Biochemist: This site on the YbaB/EbfC family nucleoid-associated protein combines an exposed strand edge with helices bearing both greasy and charged side chains. How does a minibinder satisfy such mixed chemistry?

The target is: MDFESIRKKLRESERLLDKIEDNRSAIRAIQAGKMIEVRLNPGVPFQGIGLKSKEINDRIKYDVLELLEKQGRDLHEQFERIITVIGEETQNGNKV

The starting binder, 63 residues long, is: MEEKETLLEIRFIDVGAILTVERDKNKIITITLRVGKRSTRITSPESELAKFLRRMYKIYFNN

Predicted complex (target, then binder):
């Protein structure tokens, strides 16, 4: 059994869990948000002209949430893959 | 010195969240969402990021 390889993968799995928790916290925060300001090209003298329309704010939230949800699915997939690899390495070490 | 250019910033003011879209010298697009002290990088296929940026620019310039 290669304990250092397993230890490295366990540390990576912990990092993935932290990222998953951050992603879920971000989704909850964005869902709760009601006031949105958009700035394009910070050097342009545009001052987050209030996107005061509920319809437009909802569109922006939806698009941001879609990005976060896709990220969450990718993070879960990565976590499942590394857990599977850890399990395989542990089982191979036990066969010796 | 930073070599990144900020293309877009979306602030969710009442919840203290800021989404920042940046482009580096290699034209790589990075999206970072900061909520309080926590920050996460959003990774997505480049075509999905381009669609997202086009929608945000359309909203901005049509309002």
């Amino acid at each position: 059994m290669d304990f250092e390889s397993i230890r490295k993968k366990l540390r990576e799995s912990e990092r993935l869990l932290d990222k998953i928790e951050d992603n879920r916290s971000a989704i909850r925060a964005i869902q709760a948000g009601k006031m949105i300001e958009v700035r394009l090209n910070p050097g342009v003298p545009f001052q987050g002209i209030g996107l005061k329309s509920k319809e437009i704010n909802d569109r922006i939230k939806y698009d941001v949430l879609e990005l976060l949800e896709k990220q969450g699915r990718d993070l879960h997939e990565q976590f499942e893959r590394i857990i599977t690899v850890i399990g395989e390495e542990t089982q191979n070490g036990n066969k010796v | 010195m930073e070599e990144k250019e900020t293309l877009l910033e979306i602030r969710f003011i009442d919840v203290g969240a800021i989404l920042t879209v940046e482009r580096d010298k290699n034209k790589i697009i990075t999206i970072t969402l900061r909520v309080g002290k926590r920050s996460t990088r959003i990774t997505s296929p480049e075509s999905e990021l381009a669609k997202f940026l086009r929608r945000m620019y359309k909203i901005y310039f049509n309002n």

Structural biologist: The binder's first strand pairs with the target's edge, while its other strands and its helix cover the neighbouring surface. Every structure and effect here is predicted, and nothing rests on measurement. Each round is compared with the reference, the best design so far.

Biochemist: What does L49V, in the binder's helix, do?

Structural biologist: It is predicted to be advantageous and enters the reference. Leu49 only grazes the target's Leu67, and Val49 has no lasting partner on the target, so the contacts don't explain the gain.

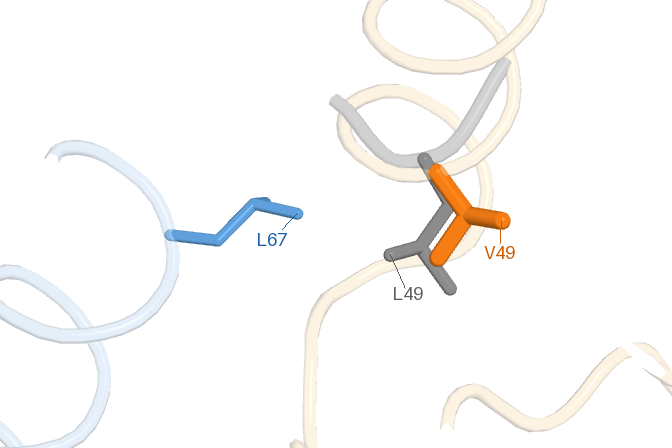
L49V beside target Leu67, with the old side chain gray, the new one orange and target residues blue. The close-ups each come from a single predicted structure, whose polar contacts are dashed; the text goes by what most predictions agree on, which may be fewer bonds.

Biochemist: And F12M in the first strand, together with Y57Q in the helix?

Structural biologist: The pair is predicted to be severely damaging. Phe12 rests against the target's Ile30, Ile36 and Val64, and Tyr57 against its Leu40. Afterwards the binder cannot be placed reliably. Lost aromatic packing is a plausible cause, but neither substitution can be blamed alone.

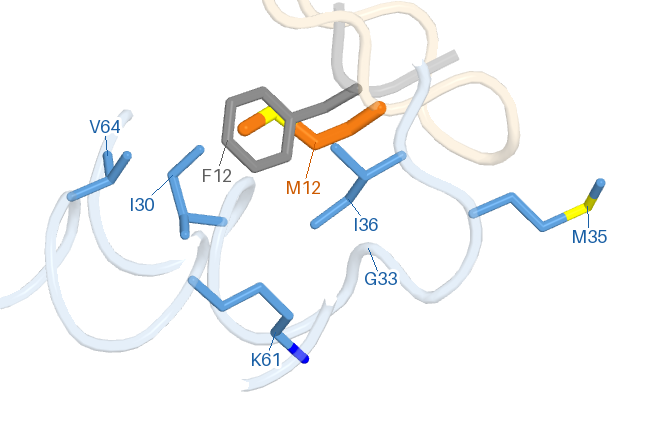
F12M among target Ile30, Gly33, Met35, Ile36, Lys61 and Val64.

Biochemist: What about R41S, in the fourth strand?

Structural biologist: It is predicted to weaken binding. Either residue hydrogen-bonds to target Gln71 through its backbone. Binder Thr40 gains a bond to Gln71 while Ile42 loses target Leu68, leaving the cause unclear.

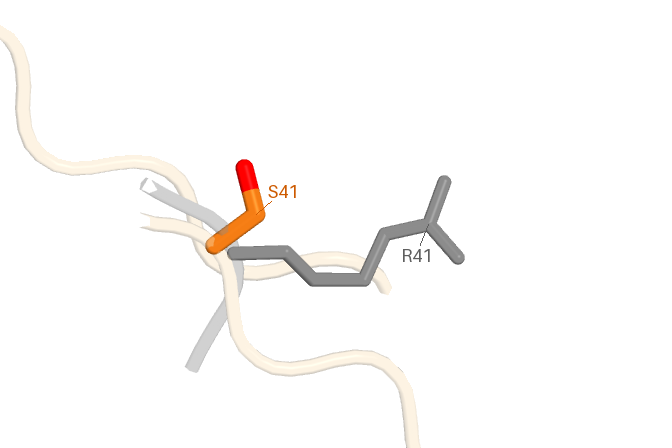
R41S, with no target residue near enough to draw.

Biochemist: How does D14E fare, in the loop after the first strand?

Structural biologist: The predicted effect is strongly negative. Both acids hydrogen-bond to the backbone of target Lys34 and Met35, but glutamate loses the packing against Gly33. Binder Val15 also leaves Gly33 and picks up target Ala29. The extra methylene probably disturbs a closely fitted loop.

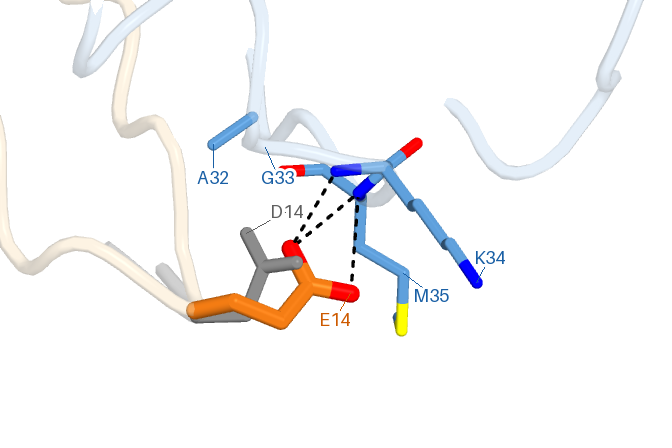
D14E beside target Ala32, Gly33, Lys34 and Met35.

Biochemist: What happens with F52Y, in the helix?

Structural biologist: It is predicted to diminish binding sharply. Phe52 lies against the target's Asp63, Val64 and Leu67, whereas tyrosine keeps only Leu67. The added hydroxyl may be hard to accommodate between these helices.

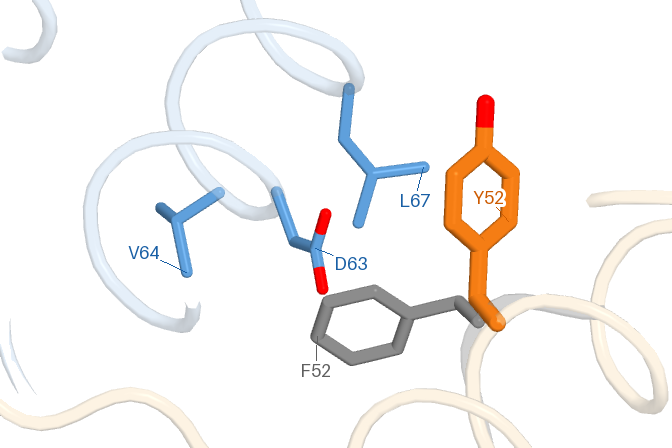
F52Y with target Asp63, Val64 and Leu67.

Biochemist: And F52I?

Structural biologist: That is inferior by the score, though less so. Isoleucine touches target Asp63, Glu66 and Leu67 but misses Val64. Both replacements lose that valine and separate binder Ile42 from target Leu68, suggesting that phenylalanine fits this patch better.

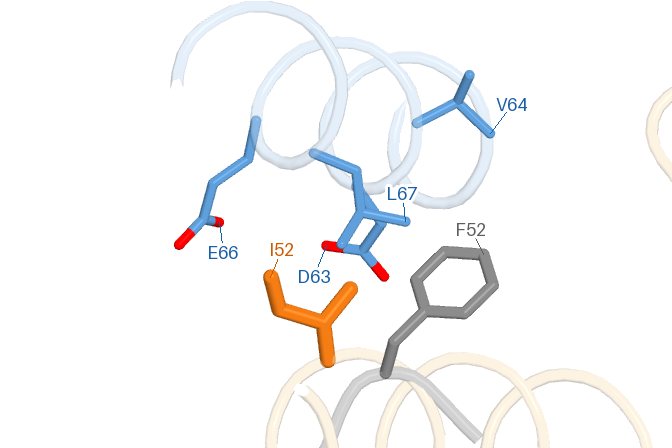
F52I with target Asp63, Val64, Glu66 and Leu67.

Biochemist: What does I42V do in the fourth strand?

Structural biologist: It is predicted to weaken binding. Ile42 nestles against the target's Leu67, Leu68 and Gln71. Valine, one carbon smaller, only brushes them in this model.

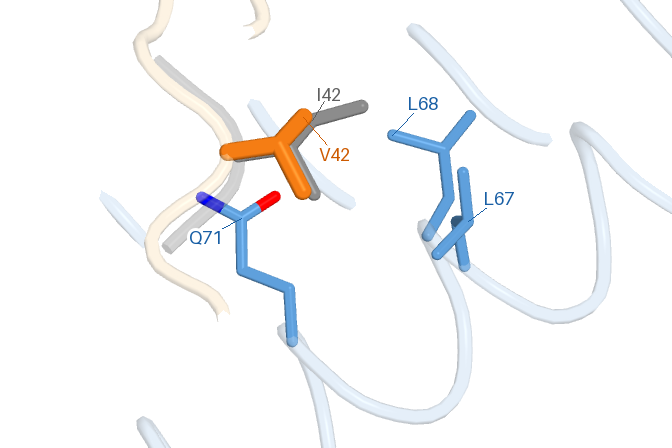
I42V facing target Leu67, Leu68 and Gln71.

Biochemist: And I10E, in the first strand?

Structural biologist: The predicted effect is negative. Ile10 meets target Val38 and Ile60, while glutamate finds no stable partner. The binder shifts, and its Glu9 loses a backbone hydrogen bond to target Arg39. The cost of burying a charge is the likely cause.

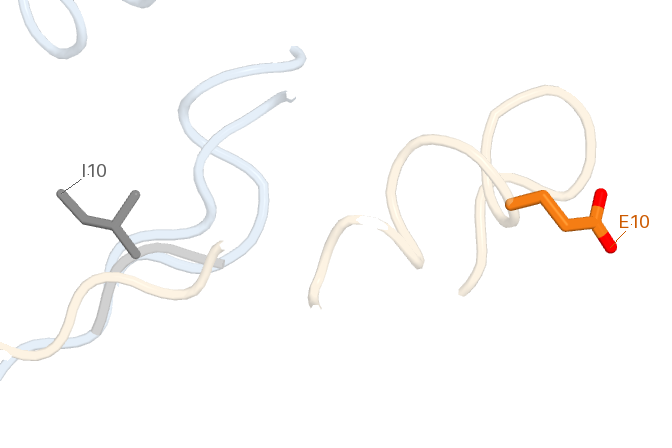
I10E, with the old binder laid onto the new pose and no target residue near enough to draw.

Biochemist: Back in the fourth strand, what about I42N?

Structural biologist: It is predicted to be highly damaging, and no trustworthy binding arrangement emerges. A polar amide presumably cannot replace isoleucine's hydrocarbon against target Leu67 and Leu68.

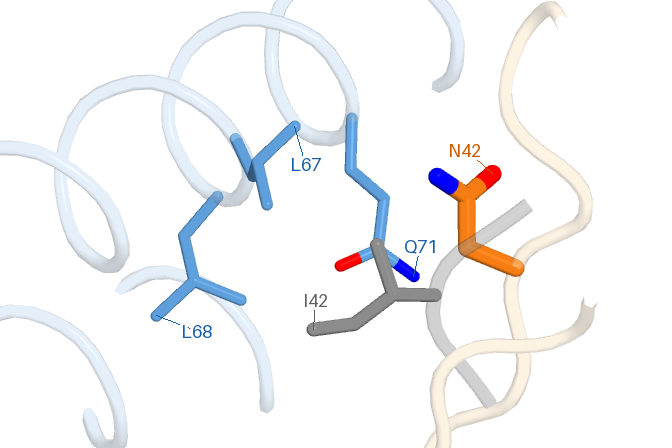
I42N with target Leu67, Leu68 and Gln71.

Biochemist: How do I13V in the loop and R41T in the fourth strand fare together?

Structural biologist: They are predicted to strengthen binding, and both join the reference. Val13 keeps the backbone bond and packing with target Met35 and also touches Glu37, while Thr41 keeps the backbone bond to target Gln71. Nearby, binder Arg11 gains a salt bridge to Glu37 and escapes the like charge of target Arg39, and binder Glu9 settles against Arg39 and Phe46. That rearrangement may explain the gain, but neither substitution can take sole credit.

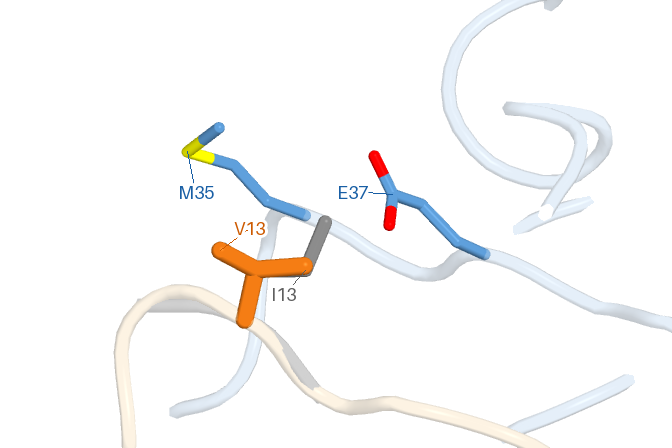
I13V beside target Met35 and Glu37.

Biochemist: What about Y60S, near the end of the helix?

Structural biologist: It is predicted to diminish binding. Tyr60 covers the target's Val38, Leu40, Gln47 and Ile49 and hydrogen-bonds to Gln47. Serine reaches only Leu40, probably leaving the patch underfilled.

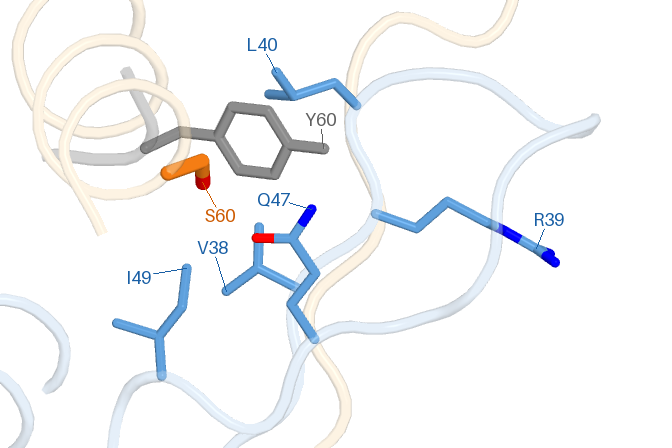
Y60S with target Val38, Arg39, Leu40, Gln47 and Ile49.

Biochemist: And Y60F?

Structural biologist: It is far inferior by the score. The ring keeps target Val38 and Leu40 but trades Gln47 and Ile49 for Leu51, and binder Arg11 loses its salt bridge. The missing hydroxyl may matter, though the contacts don't explain why phenylalanine fares worse than serine.

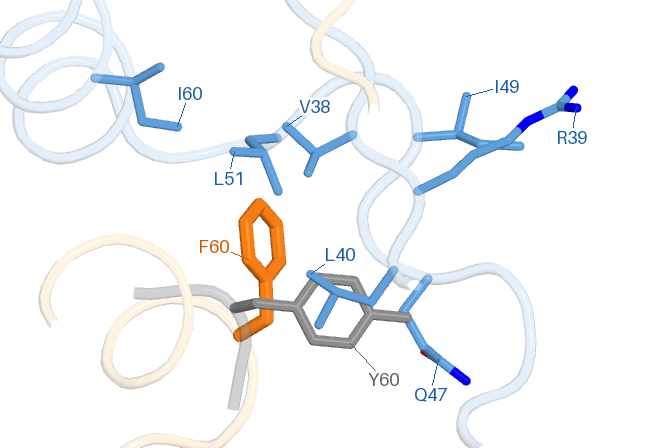
Y60F among target Val38, Leu40, Gln47, Ile49 and Leu51.

Biochemist: What does I42V do on the present reference?

Structural biologist: Here it is predicted to be tolerated, with essentially no change, and the reference keeps isoleucine. Valine holds target Leu67 and Leu68, though not Gln71. The cost of trimming this side chain apparently depends on the surrounding sequence.

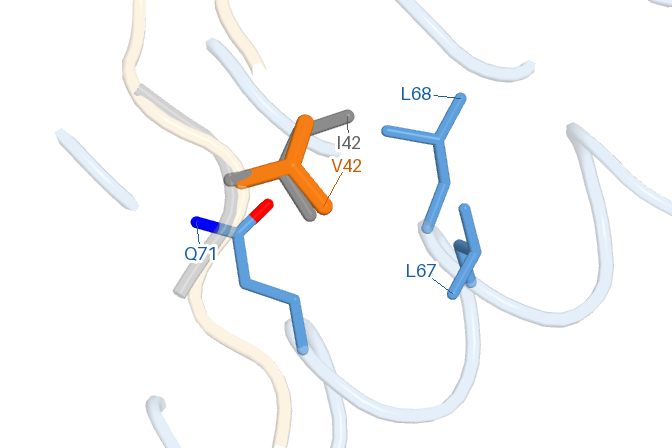
I42V beside target Leu67, Leu68 and Gln71.

Biochemist: How about R11H, in the first strand?

Structural biologist: It is predicted to be damaging. Histidine preserves the backbone bond to target Glu37 but gives up the salt bridge to it and the contact with Phe46. Being shorter and mostly neutral, it probably lacks the necessary reach and charge.

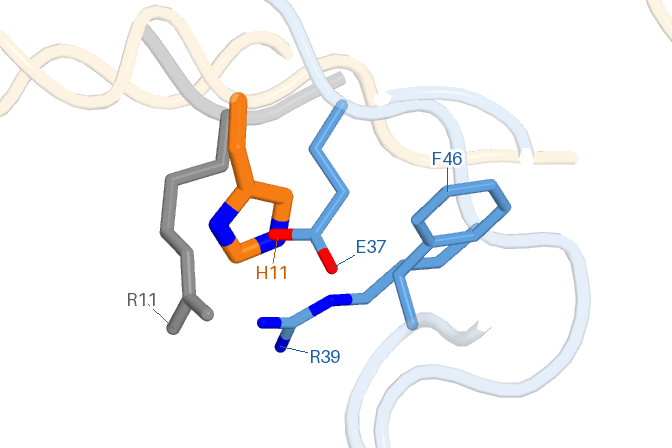
R11H with target Glu37, Arg39 and Phe46.

Biochemist: And E48K, in the helix?

Structural biologist: It is predicted to boost binding and is carried into the reference. Glu48 forms a salt bridge with target Lys70, whereas Lys48 makes no persistent target contact. Elsewhere, binder Leu33, Val35 and Thr40 gain contacts with target Ala26, Ala29 and Gln71, respectively. Those also appear with R11H, so they don't account for the gain by themselves.

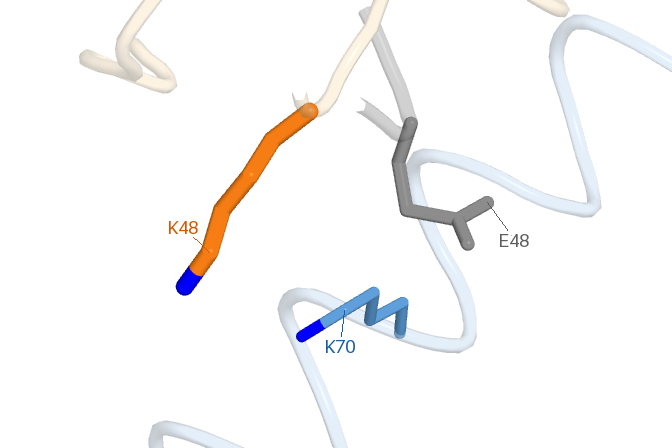
E48K near target Lys70.

Biochemist: Further along the helix, what does Y60A do?

Structural biologist: The predicted effect is negative. Alanine retains target Leu40 but loses Val38, Gln47 and Ile49. Tyr60 shows no hydrogen bond to Gln71 in this reference, so lost packing is a likelier cause, perhaps along with the loss of binder Arg11's salt bridge.

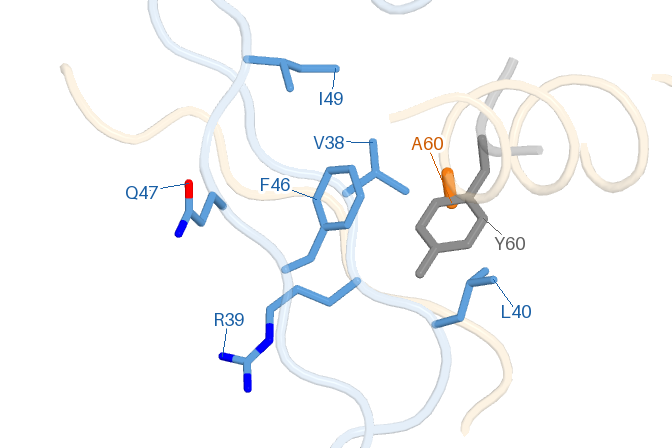
Y60A among target Val38, Leu40, Phe46, Gln47 and Ile49.

Biochemist: And I10E on this reference?

Structural biologist: It is predicted to weaken binding greatly. The first strand's packing against target Val38 and Ile60 gives way to glancing contacts with Glu37, Val38 and Leu51, and the binder shifts again. A carboxylate seems unsuited to this hydrophobic spot in either background.

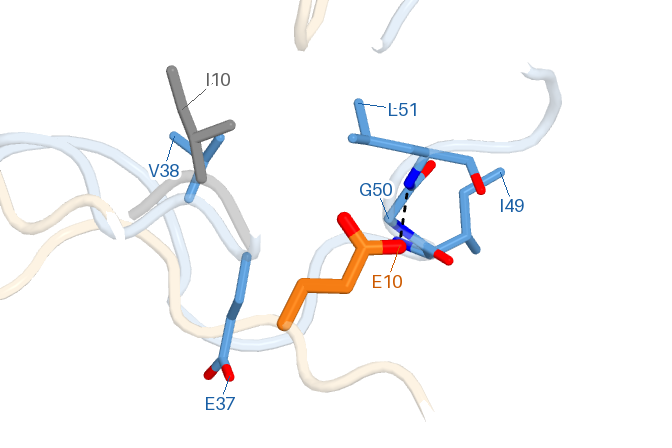
I10E near target Glu37, Val38, Ile49, Gly50 and Leu51, with the old binder laid onto the new pose.

Biochemist: Which design comes out best overall?

Structural biologist: The one carrying I13V, R41T, E48K and L49V. It is far superior to the start by the score, and its interface is confidently predicted.

Its sequence is: MEEKETLLEIRFVDVGAILTVERDKNKIITITLRVGKRSTTITSPESKVAKFLRRMYKIYFNN

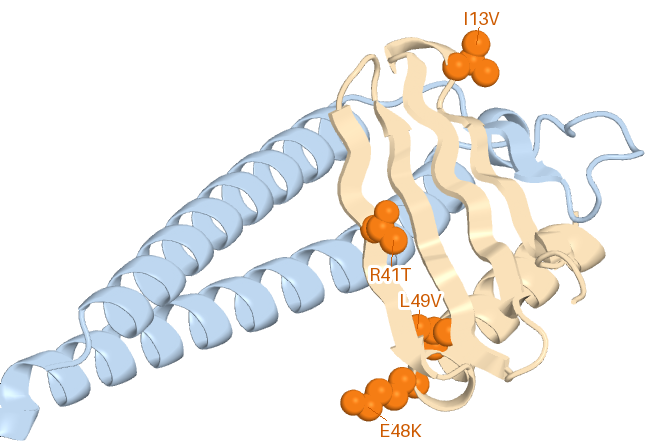
The final complex, with the target pale blue, the binder pale orange and the substituted side chains as orange spheres.

Biochemist: So what does this target want from a binder?

Structural biologist: The predictions favor backbone pairing with target Met35, Glu37 and Arg39, supported by a hydrophobic Ile10, a long, positive Arg11 and a short, acidic Asp14 on the binder. Against the target's helix they favor Phe52 and an aliphatic residue at binder position 42, most reliably isoleucine. Tyr60 beats every replacement tried over target Val38 and Leu40. Val13 and Thr41 are supported only as a pair, as is keeping Phe12 and Tyr57, while Lys48 and Val49 are favored without steady target contacts.

They disfavor charged or polar groups in the hydrophobic contacts at binder positions 10, 42 and 52, and small residues at 60. Even conservative substitutions need care, since D14E, F52Y and Y60F all carry large predicted penalties.